# Antibody Fv variants against a heavy metal-associated domain

The target is a heavy metal-associated domain-containing protein from Microbacteriaceae.

Target sequence: MTTWTGPVNGLTCNGCVTTVTETLIGLDGVDSVDVDLAPGKTSTVTAHGTRELSDAEVGASLSAVGAFSIAH

Starting Fv, numbered sequentially along each chain: VH: QVQLVQSGAEVKKPGASVKVSCKASGYTFTDYFMNWVRQAPGQGLEWMGEIHPELGETYYDEKFQGRVTMTRDTSISTAYMELSRLRSDDTAVYYCARLVVQGKPKDDYWGQGTTVTVSS VL: DIQMTQSPSFLSASVGDRVTITCRASQSSSYFFAWYQQKPEKAPKRLIYKASYLDSGVPSRFSGSGSGTEFTLTISSLQPEDFATYYCQQLHSSTYTFGQGTKLEIK

This is the structural model for those sequences.
């Protein structure tokens, strides 16, 4: 089931996708992550698992590992 | 339909530079990173680096740092790879490729390759 | 650093055989693991992405599996057109790494 989905800023390289994916998979209750990468635009990130995540938790996790933010 | 068309074969002497071009069509050039991969005769594939075509930001494999420069001209949807101070072990086929991180059907596209021969 | 080791490096087999190529990687994620086929004087062609998903147009005799540090490519019934070199590939932190390749010769 989808635990979170949203637009994410800052994915400017393929390594960024790896970092975002590994970071979100490390959150409790997240089993998988898909990134629809759009360089130079916002990318859609979708997490699946057993626990619903908040924008606050996702945003904090991403900002801790790079210049990533949830687009509003 | 996505196509990546590269410039023709080059013959160079040690110490020279080579600049290979890669013209993209069939997709929005600035939406995907462009990668460069080379293959020496009888050897495996070796990733060289990537460029963000909108921003021009680059990331190079450590072994090419200081010798490779990747650029692009978005007005003609063309990426470039320049390798300087060539030596004989730089003899290879050089590919541009649109590599996609997690992959989707038909997201992975390669140019036809450009043979660069470095000989004295 | 990602280390990718394929086995075997060379394989000779007959049409109709089942062949398996193994790749050992230092990373455990199947999300960033792919298999490529390369025929002489041609660009590589992706066969498998996300360790087990067939790319478009790839015959169903090809399959991929694996997790952790070991991944396999299987051809269930070898055809003459399958003569090629096969590479595993992984992306970790912005760096693509290819295995050294497995050359498959058809008898």
């Amino acid at each position: 089931m989808t635990t979170w989905t949203g637009p994410v800023n800052g994915l400017t390289c393929n390594g960024c996708v790896t970092t975002v994916t590994e970071t979100l998979i490390g959150l409790d209750g997240v089993d998988s992550v898909d990134v629809d990468l759009a360089p130079g635009k916002t990318s859609t990130v979708t997490a699946h698992g057993t626990r619903e995540l908040s924008d606050a938790e996702v945003g904090a996790s991403l900002s801790a590992v790079g210049a990533f933010s949830i687009a509003h | 339909q996505v196509q990546l068309v590269q410039s023709g074969a080059e013959v160079k002497k040690p110490g020279a530079s080579v600049k290979v071009s890669c013209k993209a069509s069939g997709y929005t050039f600035t939406d995907y990173f462009m990668n460069w991969v080379r293959q020496a005769p009888g050897q495996g594939l070796e990733w060289m680096g990537e460029i963000h075509p909108e921003l021009g930001e680059t990331y190079y494999d450590e072994k090419f740092q200081g010798r490779v420069t990747m650029t692009r001209d978005t007005s003609i949807s063309t990426a470039y790879m320049e390798l300087s101070r060539l030596r004989s072990d730089d003899t290879a086929v050089y590919y541009c490729a649109r590599l996609v991180v997690q992959g989707k059907p038909k997201d992975d596209y390669w140019g036809q390759g450009t043979t660069v021969t470095v000989s004295s | 650093d990602i280390q990718m080791t394929q086995s075997p490096s060379f394989l000779s087999a007959s049409v109709g055989d089942r062949v398996t190529i193994t790749c050992r990687a230092s990373q455990s994620s199947s999300y960033f693991f792919a298999w490529y086929q390369q025929k002489p004087e041609k660009a590589p062609k992706r066969l498998i992405y996300k360790a087990s998903y067939l790319d478009s147009g790839v015959p169903s005799r090809f399959s991929g599996s694996g997790s952790g540090t070991e991944f396999t490519l299987t051809i269930s019934s070898l055809q003459p057109e399958d003569f090629a070199t096969y590479y595993c590939q992984q992306l970790h932190s912005s760096t693509y790494t290819f295995g050294q390749g497995t050359k498959l010769e058809i008898k």

All structures and binding effects described here are computed predictions, not measurements.

## Heavy p.His52Lys and light p.Phe32Leu

The prediction for heavy p.His52Lys with light p.Phe32Leu is impaired binding. Neither this variant nor the starting design can be placed reliably on the target, so contacts cannot explain the effect of these CDR-H2 and CDR-L1 mutations. Both are dropped.

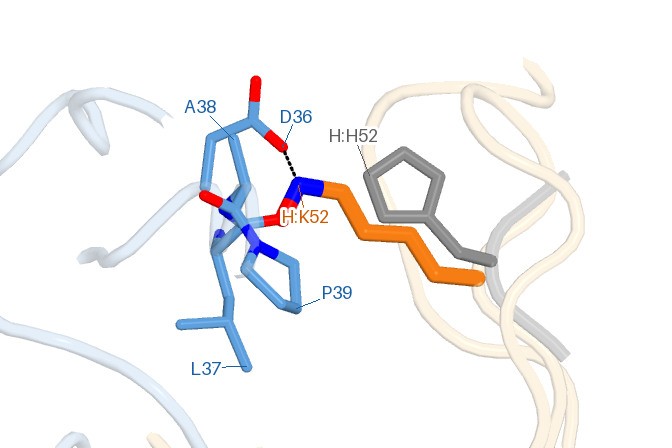
Heavy p.His52Lys near target Asp36 to Pro39, with the old binder laid onto the new pose, the old side chain gray, the new one orange and target residues blue. Here and below, any dashes link polar atoms that lie close in one sampled model; only those that persist from model to model count as bonds in the text.

## Heavy p.Phe33Glu and p.Leu99Phe

With heavy p.Phe33Glu and p.Leu99Phe, the modelled interaction keeps roughly its starting strength. Heavy Glu33 in CDR-H1 hydrogen-bonds to target Asn14, while heavy Phe99 in CDR-H3 finds no lasting contact. The starting design stands.

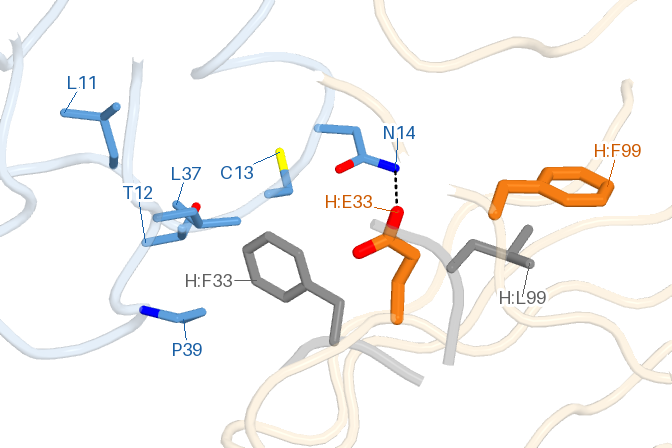
Heavy p.Phe33Glu and p.Leu99Phe with target Leu11 to Asn14, Leu37 and Pro39.

## Heavy p.Phe33Leu and light p.Ser93Gly

Predicted affinity improves after heavy p.Phe33Leu and light p.Ser93Gly. Heavy Leu33 nestles against target Cys13, Asn14, Leu37 and Pro39, a largely nonpolar patch that may accommodate leucine more easily than a rigid ring. In CDR-L3, the light Gly93 backbone hydrogen-bonds to target Thr18. This variant cannot separate the two mutations, and both carry forward.

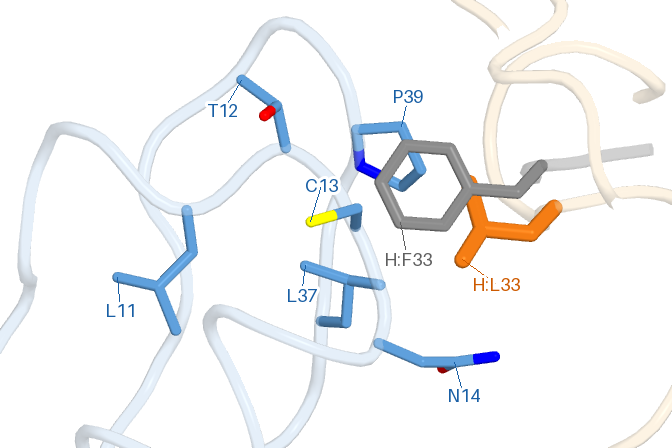
Heavy p.Phe33Leu with target Cys13, Asn14, Leu37 and Pro39.

## Heavy p.Asp31Met

With heavy p.Asp31Met in place, the binder is predicted to match the best design so far. This CDR-H1 position trades a salt bridge to target Lys41 for packing against Ala38 and Lys41, which may offset the lost charge pairing. Heavy Asp31 stays.

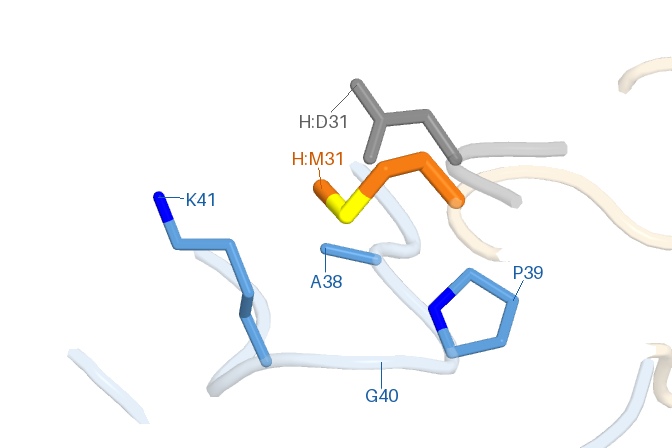
Heavy p.Asp31Met beside target Ala38 to Lys41.

## Heavy p.Glu57Arg and light p.Lys50Arg

With heavy p.Glu57Arg and light p.Lys50Arg, the computed association seems to hold. Heavy Arg57 in CDR-H2 hydrogen-bonds to target Thr12, which glutamate only grazes. In CDR-L2, light Arg50 gives up lysine's salt bridge to target Asp34 and merely brushes Ser32. Gain and loss may cancel, and neither mutation is kept.

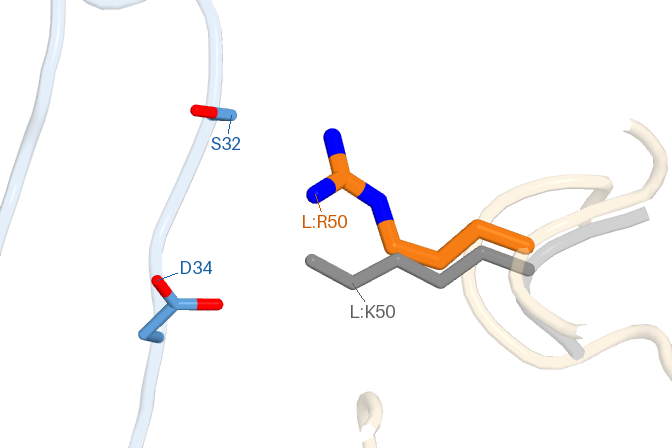
Light p.Lys50Arg with target Ser32 and Asp34.

## Heavy p.Glu57Tyr and p.Val101Ala

Modelling of heavy p.Glu57Tyr with p.Val101Ala gives improved binding. Heavy Tyr57 has no stable contact here. In CDR-H3, heavy Val101 only skims target Asn14, whereas alanine rests against Val17 on the target helix.

Heavy Gln102 leaves target Val17 and hydrogen-bonds to the strand backbone at Val33 and Val35, while heavy Lys104 gains a salt bridge to target Asp36. Light Tyr31 and Tyr96 lose hydrogen bonds. The smaller alanine may let the loop settle, though neither mutation is tested alone. Both carry forward.

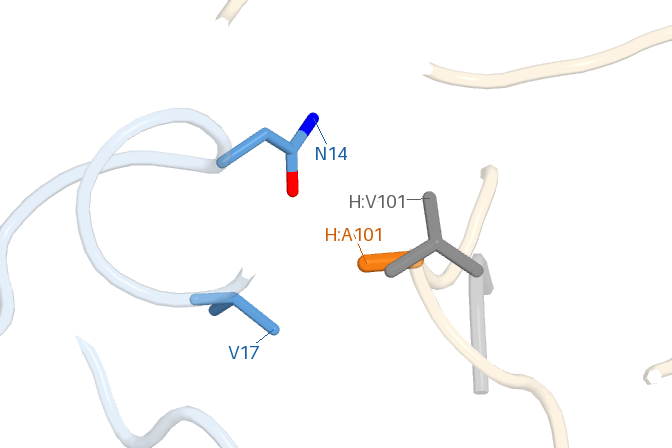
Heavy p.Val101Ala with target Asn14 and Val17.

## Heavy p.Asp31Ser and light p.Leu91Thr

The modelled interaction of the heavy p.Asp31Ser, light p.Leu91Thr variant loses strength against the best design so far. Heavy Ser31 forfeits the salt bridge to target Lys41. Light Leu91 in CDR-L3 lies against target Asn14 and Thr18, but the shorter threonine scarcely reaches Thr18. Either loss could be responsible, since serine also lacks the packing that methionine offers at heavy position 31. Both are dropped.

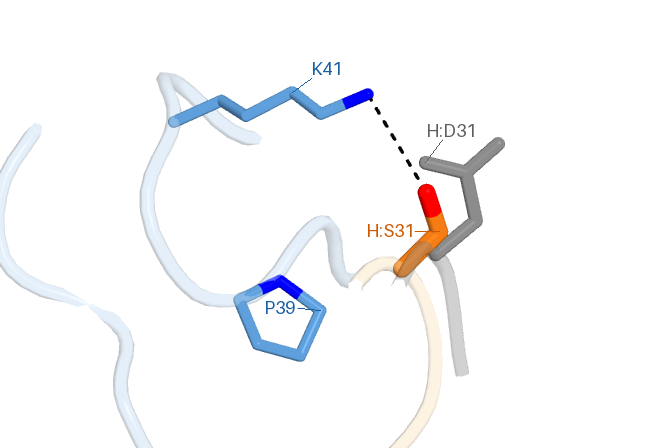
Heavy p.Asp31Ser with target Pro39 and Lys41.

## Heavy p.Gln102Arg

Predicted affinity is reduced after heavy p.Gln102Arg. Glutamine hydrogen-bonds to target Thr21 and the backbone of Val33 and Val35, whereas arginine retains only the packing against Asp34. Heavy Ala101 also loses target Val17, and heavy Lys104 its salt bridge. An amide both donates and accepts hydrogen bonds, which probably suits exposed strand backbone better than arginine's longer, donor-only side chain. Glutamine stays.

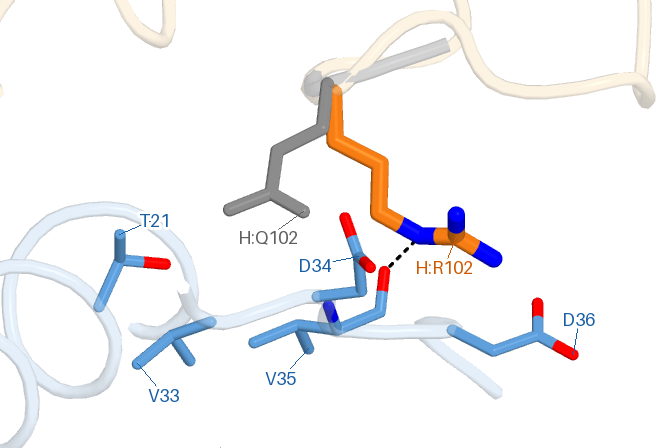
Heavy p.Gln102Arg with target Thr21 and Val33 to Asp36.

## Heavy p.His52Thr

With heavy p.His52Thr, the binder is predicted to outperform the best design so far by a wide margin. Histidine leans on target Thr12 and Pro39 and hydrogen-bonds to the Gly40 backbone. Threonine keeps the Pro39 contact and bonds to the Thr12 backbone instead.

Heavy Thr30 and Glu54 now engage target Lys41, and heavy Leu55 meets target Thr12. The compact side chain plausibly lets the heavy loops sit closer to the target's loops. The mutation carries forward.

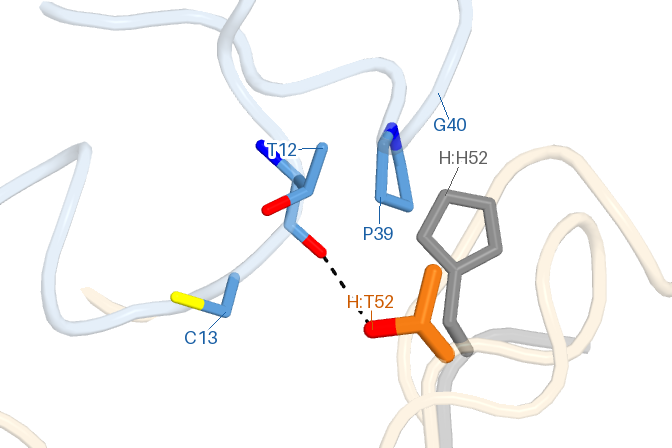
Heavy p.His52Thr with target Thr12, Cys13, Pro39 and Gly40.

## Heavy p.Leu55Thr and p.Tyr57His

With heavy p.Leu55Thr and p.Tyr57His, the computed association deteriorates. In the best design so far, heavy Leu55 covers target Thr12 and Gly40, and heavy Tyr57 also reaches Thr12. Neither replacement holds a contact, perhaps because both are smaller and more polar. The pair is dropped.

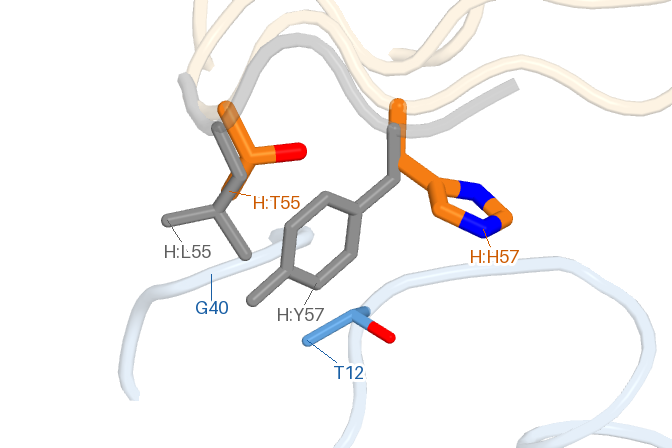
Heavy p.Leu55Thr and p.Tyr57His with target Thr12 and Gly40.

## Light p.Phe32Leu and p.Gly93Met

The prediction for light p.Phe32Leu with p.Gly93Met is severely impaired binding. Light Phe32 spans Val17, Thr18 and Thr21 on the target helix, while leucine only grazes Thr18. Light Met93 keeps the backbone hydrogen bond, but light Leu91 loses target Thr18 and heavy Ala101 loses target Val17. Packing along the helix appears to loosen, and neither mutation is kept.

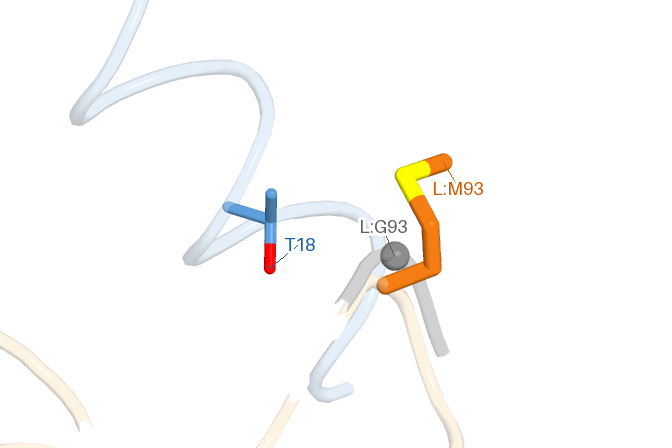
Light p.Gly93Met beside target Thr18.

## Heavy p.Leu55Ile

The heavy p.Leu55Ile variant keeps the predicted strength of the best design so far. Isoleucine still meets target Thr12 but not Gly40, and heavy Tyr57 slips off Thr12. Nonpolar contact with that threonine from heavy position 55 may be enough. Leucine stays.

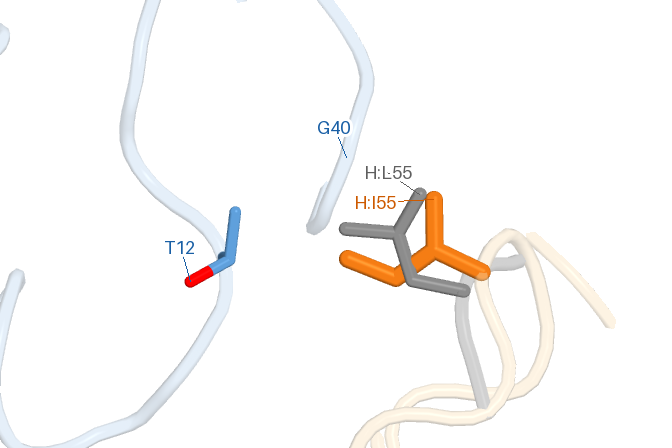
Heavy p.Leu55Ile with target Thr12 and Gly40.

## Light p.Gly93Ser

Computed affinity is essentially unchanged after light p.Gly93Ser, which restores the starting residue. The hydrogen bond to target Thr18 comes from the binder's backbone, so either residue supplies it. This suggests that heavy p.Phe33Leu drives the earlier paired gain, although the background now differs. Glycine stays.

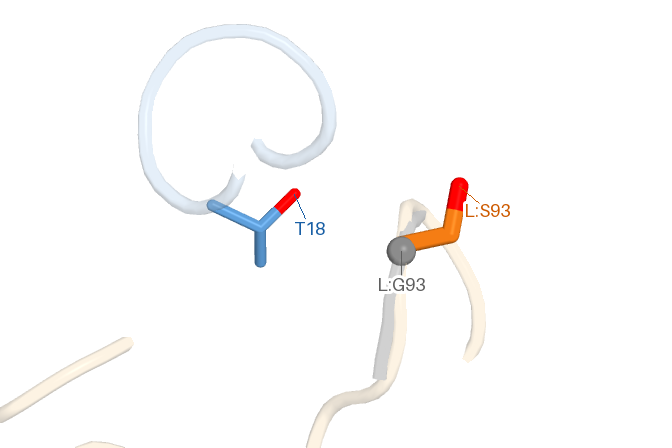
Light p.Gly93Ser beside target Thr18.

## Light p.Phe32Leu

With light p.Phe32Leu alone, the binder is expected to underperform the best design so far. Leucine holds target Thr18 but misses Val17 and Thr21, and heavy Ala101 again loses Val17. The broad ring seems better able to span the helix surface, and it stays. The drop is smaller than with light p.Gly93Met included, implying that methionine adds a cost in that pair.

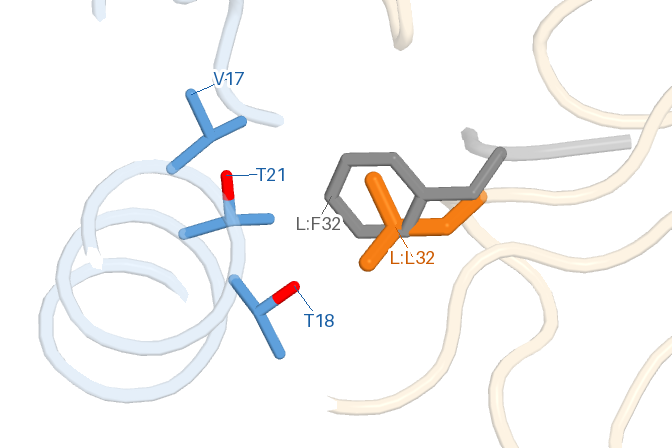
Light p.Phe32Leu with target Val17, Thr18 and Thr21.

## Light p.Tyr31Ala

With light p.Tyr31Ala, the modelled association seems to hold. This CDR-L1 tyrosine lies across target Thr21, Ile25 and Ser32 and hydrogen-bonds to the backbone of target Asp31. Alanine sustains none of this, and light Ser94 loses its bond to the target Gly15 backbone. The contacts do not explain this tolerance. The mutation is not adopted.

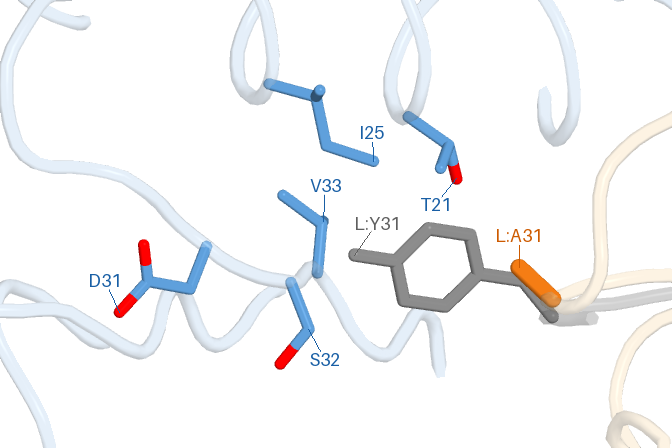
Light p.Tyr31Ala with target Thr21, Ile25 and Asp31 to Val33.

## Heavy p.Tyr32Ile

Modelling of heavy p.Tyr32Ile gives impaired binding. Both residues only brush target Pro39, so direct contact does not account for it. Elsewhere, the losses include heavy Glu54 against target Gly40 and light Phe32 against target Val17, hinting that this CDR-H1 tyrosine helps position the loops. It stays.

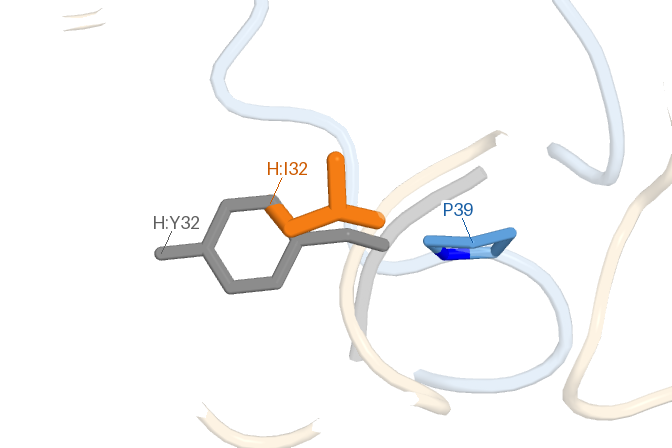
Heavy p.Tyr32Ile beside target Pro39.

## The final design

The best design overall carries heavy p.Phe33Leu, p.His52Thr, p.Glu57Tyr and p.Val101Ala with light p.Ser93Gly. It is predicted to bind far better than the start, with a confidently modelled interface.

Final sequence: VH: QVQLVQSGAEVKKPGASVKVSCKASGYTFTDYLMNWVRQAPGQGLEWMGEITPELGYTYYDEKFQGRVTMTRDTSISTAYMELSRLRSDDTAVYYCARLVAQGKPKDDYWGQGTTVTVSS VL: DIQMTQSPSFLSASVGDRVTITCRASQSSSYFFAWYQQKPEKAPKRLIYKASYLDSGVPSRFSGSGSGTEFTLTISSLQPEDFATYYCQQLHGSTYTFGQGTKLEIK

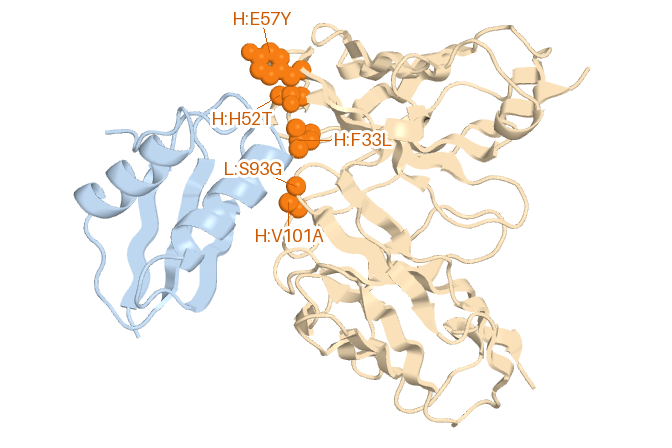
The final complex, with the target pale blue, the binder pale orange and side chains that differ from the start as orange spheres.

## What this target wants from a binder

At the target loops around Thr12 and Pro39, the predictions most clearly favor a compact threonine at heavy 52. They also favor leucine at heavy 33 and leucine or isoleucine at heavy 55. Target Lys41 accepts either a salt bridge from aspartate or packing from methionine at heavy 31.

Along the target helix, they favor an aromatic ring at light 32 and, on paired evidence only, alanine at heavy 101 and leucine at light 91. At the target strand, they favor glutamine at heavy 102 for backbone hydrogen bonds, with light Lys50 and heavy Lys104 pairing with target Asp34 and Asp36, respectively. Light 31 tolerates alanine, and light 93 takes glycine or serine.

The predictions argue against arginine at heavy 102, leucine at light 32 and isoleucine at heavy 32. Less certainly, they disfavor bulk at light 93 and smaller polar residues at heavy 55 and 57 together.